Biochemist: How does a small helical binder grip a surface where patches of proline, alanine and tyrosine lie among acidic and basic side chains? It has to cover the nonpolar parts while accommodating both kinds of charge. Our target is a putative ATP-dependent zinc protease domain-containing protein from Planctomycetales.

Its sequence is: MIRSHAGLCRSLCRMQNLAALALAWGAMTPVAHSDDSAAPPAEPSAEQSAEVDKKVIGATAAVKVVQGDLTFPARVDTGATTTSLHVEQWRIEGGSADMTENVGKVIRFCIKDHRGEMEWLERKIVELATIKTSVQEEQRYKVRVKLSVRGVEKCVLVSLKDRSHMEYPVLLGRNFLEGDFLVDVEKNPRTDPKKLSSKTKGEQRS

The starting 80-residue minibinder is: QQQQGLSPEQRQQLQRELDRRMYELYLRMLERFTREEPLTKKQDDLFVEEFFENVGDPDALAQNEGAFEAEFRETLAAVQ

Modelled complex:
Amino acid sequence: MIRSHAGLCRSLCRMQNLAALALAWGAMTPVAHSDDSAAPPAEPSAEQSAEVDKKVIGATAAVKVVQGDLTFPARVDTGATTTSLHVEQWRIEGGSADMTENVGKVIRFCIKDHRGEMEWLERKIVELATIKTSVQEEQRYKVRVKLSVRGVEKCVLVSLKDRSHMEYPVLLGRNFLEGDFLVDVEKNPRTDPKKLSSKTKGEQRS
Amino acid sequence: QQQQGLSPEQRQQLQRELDRRMYELYLRMLERFTREEPLTKKQDDLFVEEFFENVGDPDALAQNEGAFEAEFRETLAAVQ
């Protein structure tokens, strides 16, 4: 019984495990790098990653929110720096009416898919963004969310939006797309149903 | 942008309207698929993926909804 709470701590250690993997990889690379200014120009990683690992994605996509295991339609938008996610509602423990005072606090927010499946997520508020609209300024919390598209999983900053304002629950911005996707706006121009099932998985890559 | 006579805000509004129509068509087709029994999680994820990665024109979809539905049913039937 007492050890059952250790399981929750080990789930948090999984997050540390991901961070440790990233740090170990980064630490080995930068340390080898730090004393040699010529080494960075000889590193072909950006070019090779762009050609070998990038997937083609169209103007719309399906996105899984990994932590809640819910899948949503998304708009792919290379004009947006930051990805956004609709939420039904949220709560901040010990929250202030001054949103700037809430940075660093835990926000609980609810995502809901088209079937009405709801998942509550808890994330630390990383920053506050200001969005100007034609009629007012709007502030939004940003949290880190792990998203999956076409088998590519990335943990990115996501601004939280009120669902009542958007049709697609997710807008995939450059912070998700860069490094892993090439956007082809003609990928989805299908009107012929016979090209839909067998060709879409094999041929949409071109 | 002036080639269409639309401001950036007006183009965003038009895009939101088109996205809303596409989402409504998606939900309508999904309702018909699940009328007798629910989709499995894998089938549902595949349907979202196939629909939004391959269909981009709400007018064409609305005019051919039955044919698209038949193709999607065949695709989903291959997955449990």
């Amino acid at each position: 019984m007492i050890r059952s709470h250790a399981g929750l701590c080990r789930s948090l250690c999984r997050m540390q495990n991901l961070a440790a993997l990233a740090l170990a990889w980064g630490a080995m690379t930068p340390v080898a790098h730090s004393d040699d200014s010529a080494a960075p120009p000889a590193e072909p990683s950006a070019e090779q990653s762009a050609e070998v690992d990038k997937k083609v994605i169209g103007a719309t996509a399906a996105v899984k929110v990994v932590q809640g295991d819910l899948t949503f339609p998304a708009r792919v938008d290379t004009g947006a720096t930051t990805t956004s996610l609709h939420v039904e509602q949220w709560r901040i423990e010990g929250g202030s009416a001054d949103m700037t005072e809430n940075v660093g606090k835990v926000i609980r927010f609810c995502i809901k898919d088209h079937r009405g499946e709801m998942e509550w997520l808890e994330r630390k508020i990383v920053e506050l963004a200001t969005i100007k609209t034609s009629v007012q300024e709007e502030q939004r919390y940003k949290v880190r969310v792990k998203l999956s598209v076409r088998g590519v999983e990335k943990c990115v900053l996501v601004s939280l939006k009120d669902r009542s304002h958007m049709e697609y629950p997710v807008l995939l911005g450059r912070n998700f797309l860069e490094g892993d996707f090439l956007v082809d706006v003609e990928k989805n121009p299908r009107t012929d149903p016979k090209k839909l099932s067998s060709k879409t998985k094999g041929e949409q890559r071109s | 942008q002036q080639q269409q006579g639309l401001s950036p805000e007006q183009r965003q509004q038009l895009q939101r309207e088109l996205d809303r129509r596409m989402y409504e068509l998606y939900l309508r087709m999904l309702e018909r698929f699940t009328r007798e029994e629910p989709l499995t999680k894998k089938q549902d994820d595949l349907f979202v993926e196939e629909f939004f990665e391959n269909v981009g024109d709400p007018d064409a979809l609305a005019q051919n909804e039955g044919a698209f539905e038949a193709e999607f049913r065949e695709t989903l039937a291959a997955v449990q």

Structural biologist: The structures and the effects on binding all come from a computer model, and none is measured. Each step alters the template, meaning the best design so far.

Biochemist: What does p.Asn54Ser do, in the binder's second helix?

Structural biologist: Computed binding goes down sharply. Asn54 only grazes the target's Asn188, Arg190 and Leu196, yet with serine the binder cannot be placed reliably. Such light contacts don't explain so large a loss.

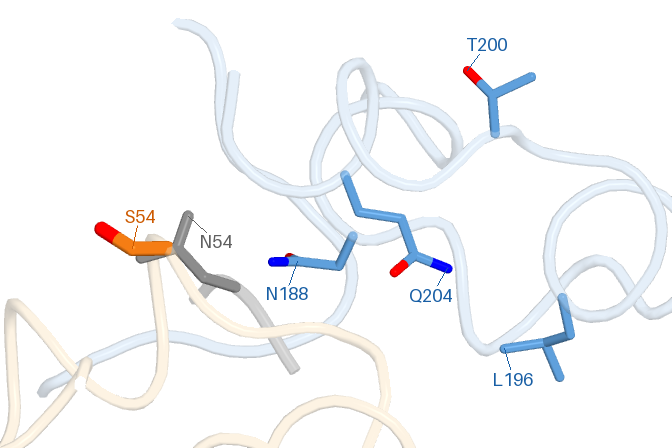
The site of p.Asn54Ser, with the old side chain gray, the new one orange, and target residues including Asn188 and Leu196 blue. Dashes in these pictures mark polar contacts in a single prediction; a bond that most other predictions lack is treated as absent in the text.

Biochemist: And p.Lys41Arg, in the same helix?

Structural biologist: It comes out behind in the prediction. Lys41 hydrogen-bonds to the backbone of target Asp69. Arginine keeps that bond and adds salt bridges to target Asp69 and Glu117, but the binder shifts, and its Ala67 and Phe72 leave target Pro193 and Leu196. Those losses may outweigh the gain.

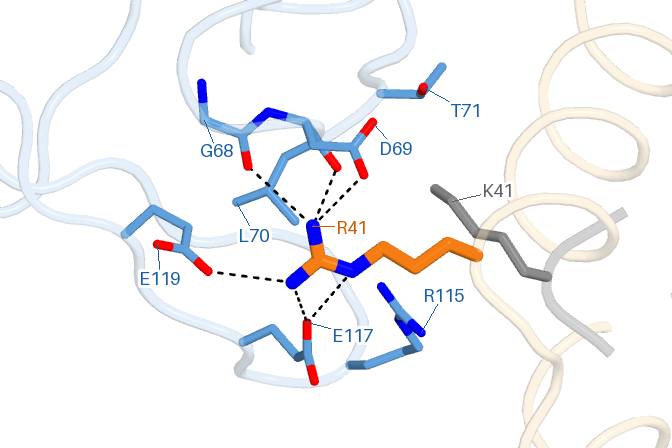
The substitution p.Lys41Arg, with target Asp69, Arg115 and Glu117.

Biochemist: What about p.Tyr23Asn, in the first helix?

Structural biologist: Computed binding goes down. Tyr23 rests against target Pro73, whereas the asparagine variant has no dependable placement. Aromatic rings pack well on proline, and a small amide probably cannot cover that surface.

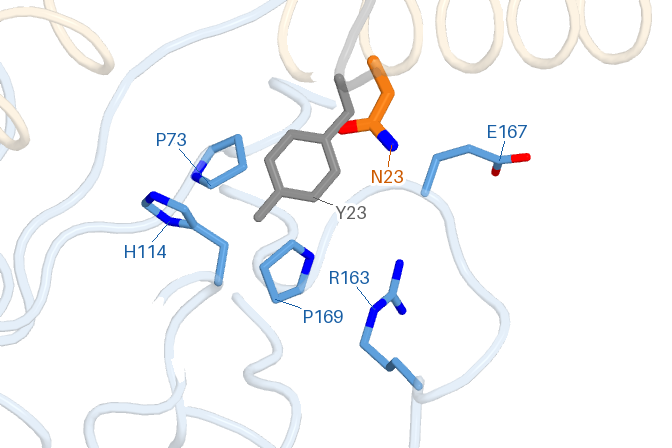
A view of p.Tyr23Asn, with target Pro73, Glu167 and Pro169.

Biochemist: How does p.Phe68Asn fare, in the fourth helix?

Structural biologist: In the prediction it falls behind. Phe68 lies against target Thr191, Pro193 and Leu196, while asparagine finds no lasting partner. The binder moves, and its Leu27, Ala67 and Phe72 lose contacts too, suggesting that the ring helps seat this template.

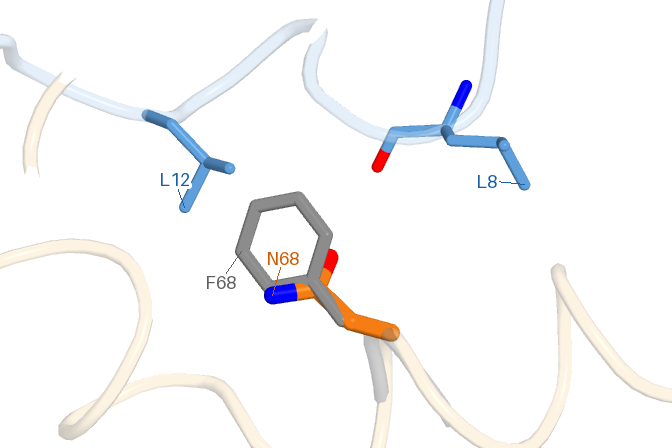
The site of p.Phe68Asn, with the old binder laid onto the new pose and target Leu8 and Leu12 drawn.

Biochemist: Back in the first helix, what follows from p.Arg16Leu?

Structural biologist: Computed binding is essentially unchanged. Arg16 brushes target Met166 and Glu167, and leucine settles against Glu167. A hydrocarbon beside an acidic residue apparently adds little, so the starting design remains the template.

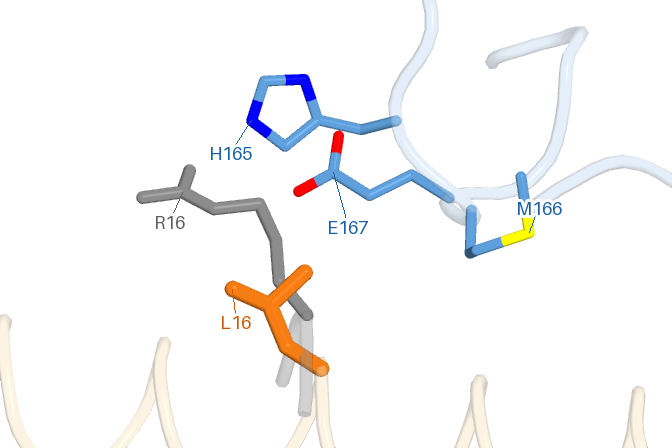
The substitution p.Arg16Leu, with target His165, Met166 and Glu167.

Biochemist: What happens with an acid in the second helix, p.Asn54Glu?

Structural biologist: That comes out far behind in the prediction. Asparagine's glancing contacts give way to an uncertain binding arrangement. Since both a smaller neutral residue and a longer charged one do this, asparagine may have a local structural role that the contacts don't reveal.

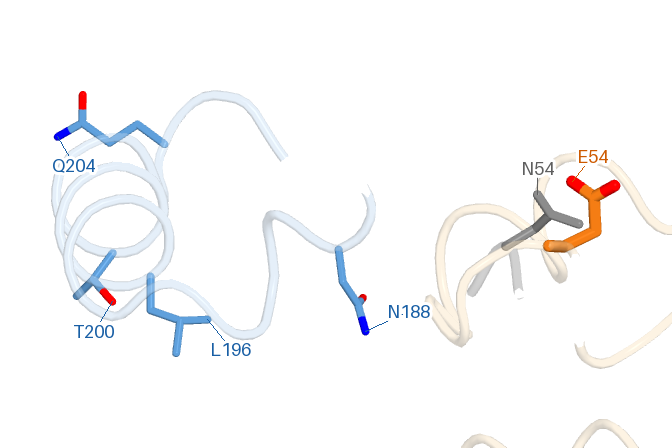
A view of p.Asn54Glu, with target Asn188 and Leu196.

Biochemist: And p.Phe72Pro, in the fourth helix?

Structural biologist: Computed binding goes down steeply. Phe72 leans on target Leu196, and with proline no convincing complex emerges. Proline removes the aromatic ring and lacks the backbone amide hydrogen a helix uses, so packing and fold could both suffer.

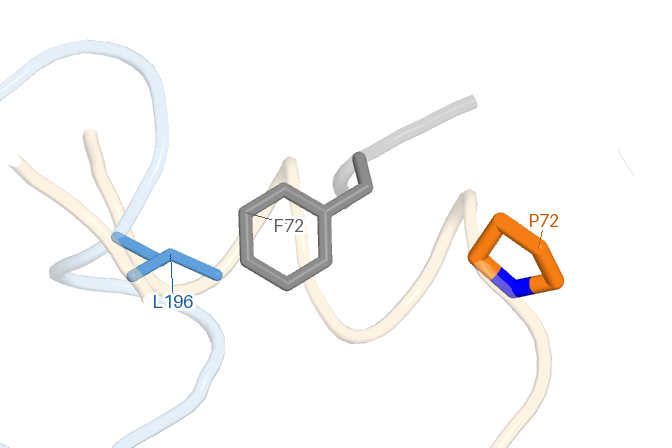
The p.Phe72Pro variant laid onto the earlier design's pose, with target Leu196.

Biochemist: Where does p.Leu30Tyr land, in the first helix?

Structural biologist: Ahead in the prediction, and it becomes the template. Leu30 scarcely reaches target His114, while tyrosine lies against both His114 and Arg115. Its longer, flat side chain plausibly suits their planar groups. Elsewhere, binder Phe52 gains packing against target Thr60, while binder Leu27 and Phe68 let go of target His114 and Leu196, respectively.

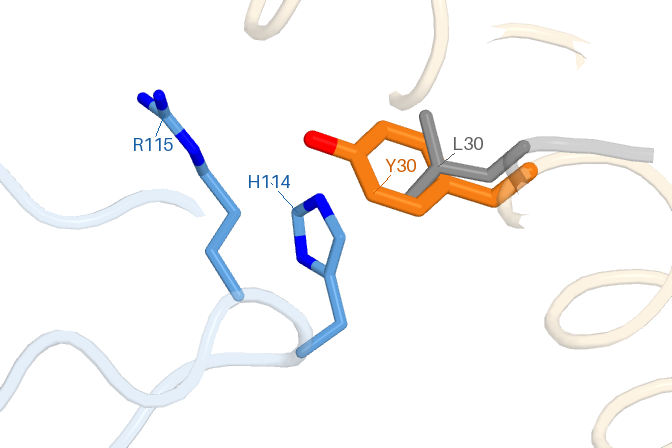
The substitution p.Leu30Tyr, with target His114 and Arg115.

Biochemist: What does p.Glu53Asp do, in the second helix?

Structural biologist: Computed binding holds about level, so glutamate stays. Glu53 rests on target Arg150 and forms salt bridges with it and Lys199. The shorter aspartate only skims Arg150 and nearby residues, which suggests that those bridges contribute little.

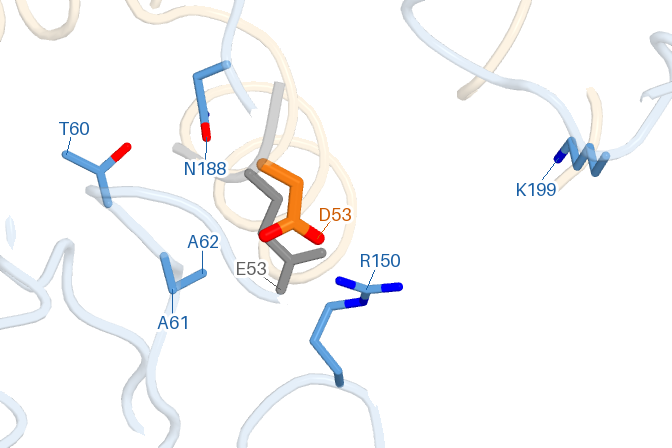
A view of p.Glu53Asp, with target Ala61, Arg150 and Lys199.

Biochemist: And the charge reversal p.Asp44Arg, in that same helix?

Structural biologist: Computed binding goes up a great deal. In the template, Asp44 hydrogen-bonds to target His114 and touches Arg115, but sits near the like charge of target Asp113. Arginine forms salt bridges with Asp113 and Glu117 and still packs against Arg115, despite their shared positive charge. Turning repulsion by an acid into attraction is the likely benefit.

The binder also resettles. Its Tyr23 reaches target Glu167, its Leu27 regains His114, and its Lys41 pairs with Asp69. It gives up the salt bridge from its Arg16 to Glu167, the hydrogen bond from its Tyr26 to His114, and the contact of its Ala60 with Thr191. The template now carries Tyr30 and Arg44.

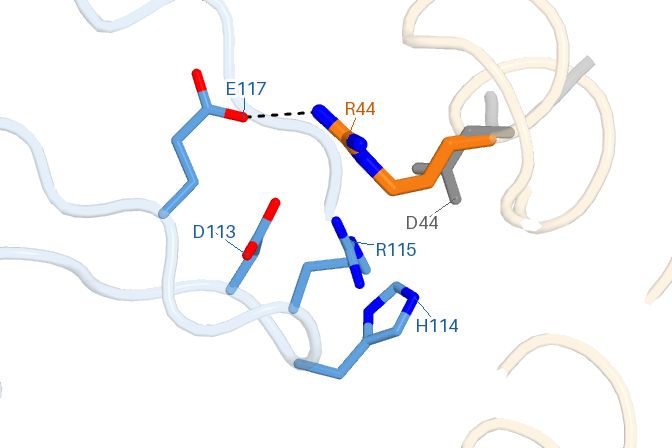
The substitution p.Asp44Arg, with target Asp113, His114, Arg115 and Glu117.

Biochemist: What about p.Asn64Asp, in a binder loop?

Structural biologist: The prediction is roughly a tie, and the template stands. The pose changes, but neither side chain keeps hold of the target, so the added charge presumably faces solvent.

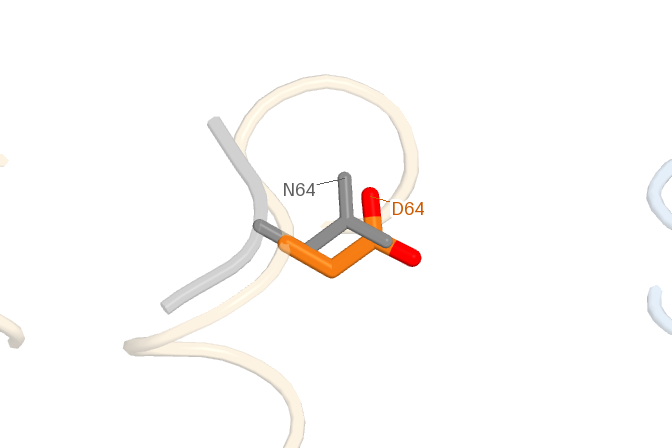
The site of p.Asn64Asp, with no target residue near enough to draw.

Biochemist: How does p.Leu61Arg fare, in the third helix?

Structural biologist: It ends up far behind in the prediction. Leu61 has no persistent target contact, yet arginine leaves the binder without a trustworthy placement. The contacts don't account for this; perhaps leucine supports the binder's own fold.

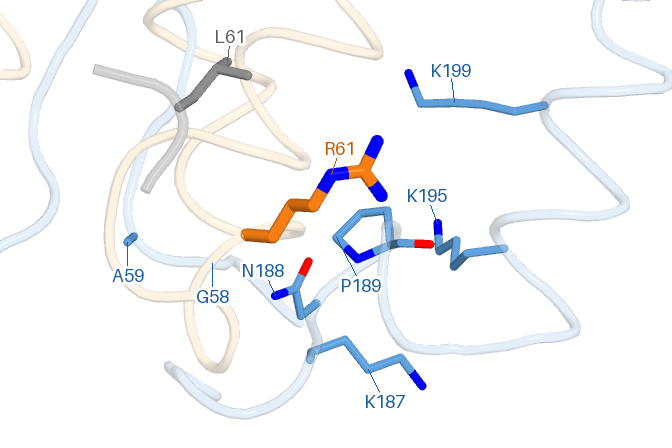
The p.Leu61Arg variant laid onto the earlier design's pose, with target Ala59, Lys187, Lys195 and Lys199.

Biochemist: And p.Tyr23Gly, in the first helix?

Structural biologist: Computed binding goes down. In this template Tyr23 covers target Pro73, Glu167 and Pro169. Glycine merely brushes target Met166, and the binder shifts. Together with the asparagine step, this points to a need for the ring's bulk, though glycine may also loosen the helix.

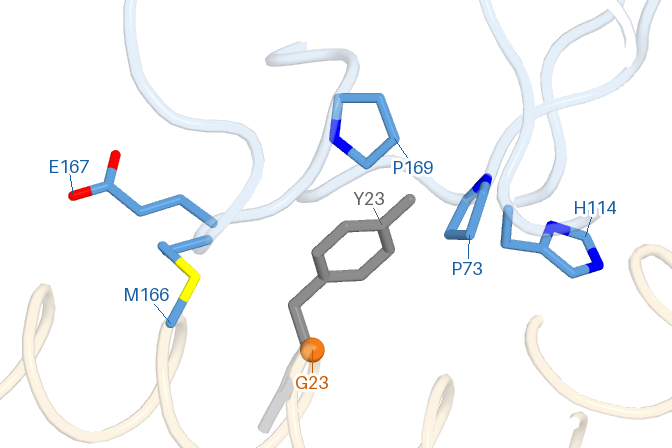
A view of p.Tyr23Gly, with target Pro73, Met166, Glu167 and Pro169.

Biochemist: What comes of p.Glu53Ile, in the second helix?

Structural biologist: The prediction puts it far behind. Both residues lie against target Arg150, but with isoleucine the binder moves and its Glu71 loses a salt bridge to target Arg190. Since aspartate is tolerated in the earlier template, an acidic or at least polar group may matter more here than a particular salt bridge.

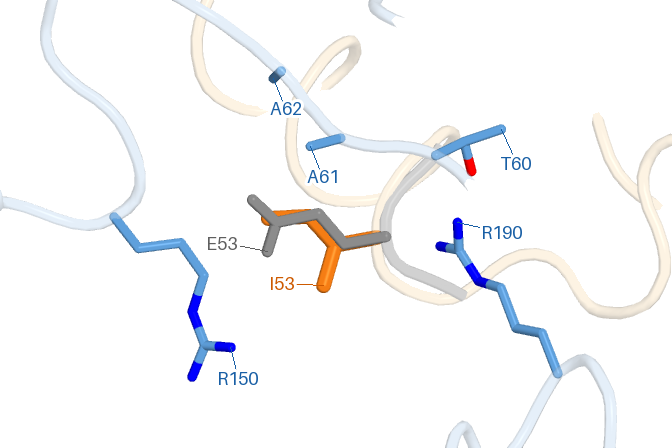
The substitution p.Glu53Ile, with target Ala61, Arg150 and Arg190.

Biochemist: And p.Arg16Gln, in the first helix?

Structural biologist: Computed binding hardly moves, and arginine stays. Arg16 has no stable target partner in this template, and glutamine only grazes target Glu167. As with leucine, the position looks peripheral.

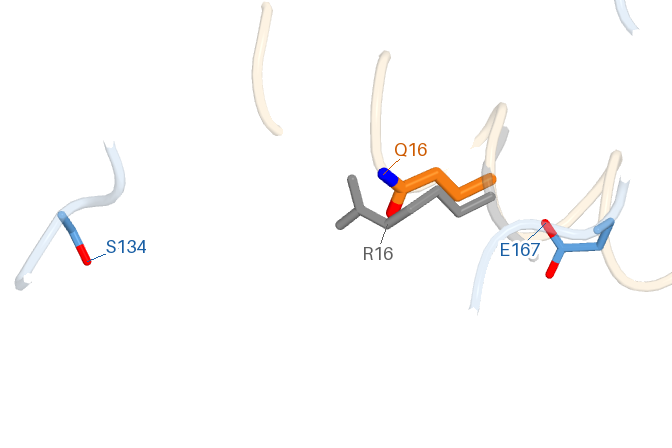
A view of p.Arg16Gln, with target Ser134 and Glu167.

Biochemist: Which design is best overall?

Structural biologist: The one carrying p.Leu30Tyr/p.Asp44Arg. It comes out far ahead of the start in the prediction, with a confidently modelled interface.

Its sequence is: QQQQGLSPEQRQQLQRELDRRMYELYLRMYERFTREEPLTKKQRDLFVEEFFENVGDPDALAQNEGAFEAEFRETLAAVQ

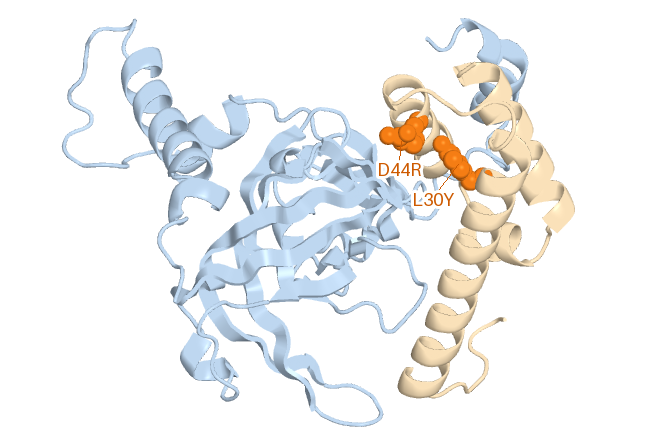
The whole final complex, with the target pale blue, the binder pale orange and the side chains from p.Leu30Tyr/p.Asp44Arg as orange spheres.

Biochemist: So what does this target want from a binder?

Structural biologist: The predictions favor arginine at binder position 44, facing target Asp113 and Glu117, tyrosine at 30 against target His114, and a large ring at 23 over target Pro73 and Pro169. They prefer lysine to arginine at 41, beside target Asp69, and either acid at 53, near target Arg150.

Other modelled contacts go untested by substitution. Binder Val48 and Phe52 supply nonpolar packing around target Pro73, and the Phe52 backbone hydrogen-bonds to target Thr60. The binder's Asp19, Asp45 and Glu71 engage target Arg75, Thr71 and Arg190, respectively.

Binder positions 16 and 64 tolerate the substitutions tried. The predictions argue against shrinking Tyr23, putting isoleucine at 53, or trading Phe68 for asparagine or Phe72 for proline. They also favor keeping Asn54 and Leu61, so a residue with little target contact is not necessarily free to change.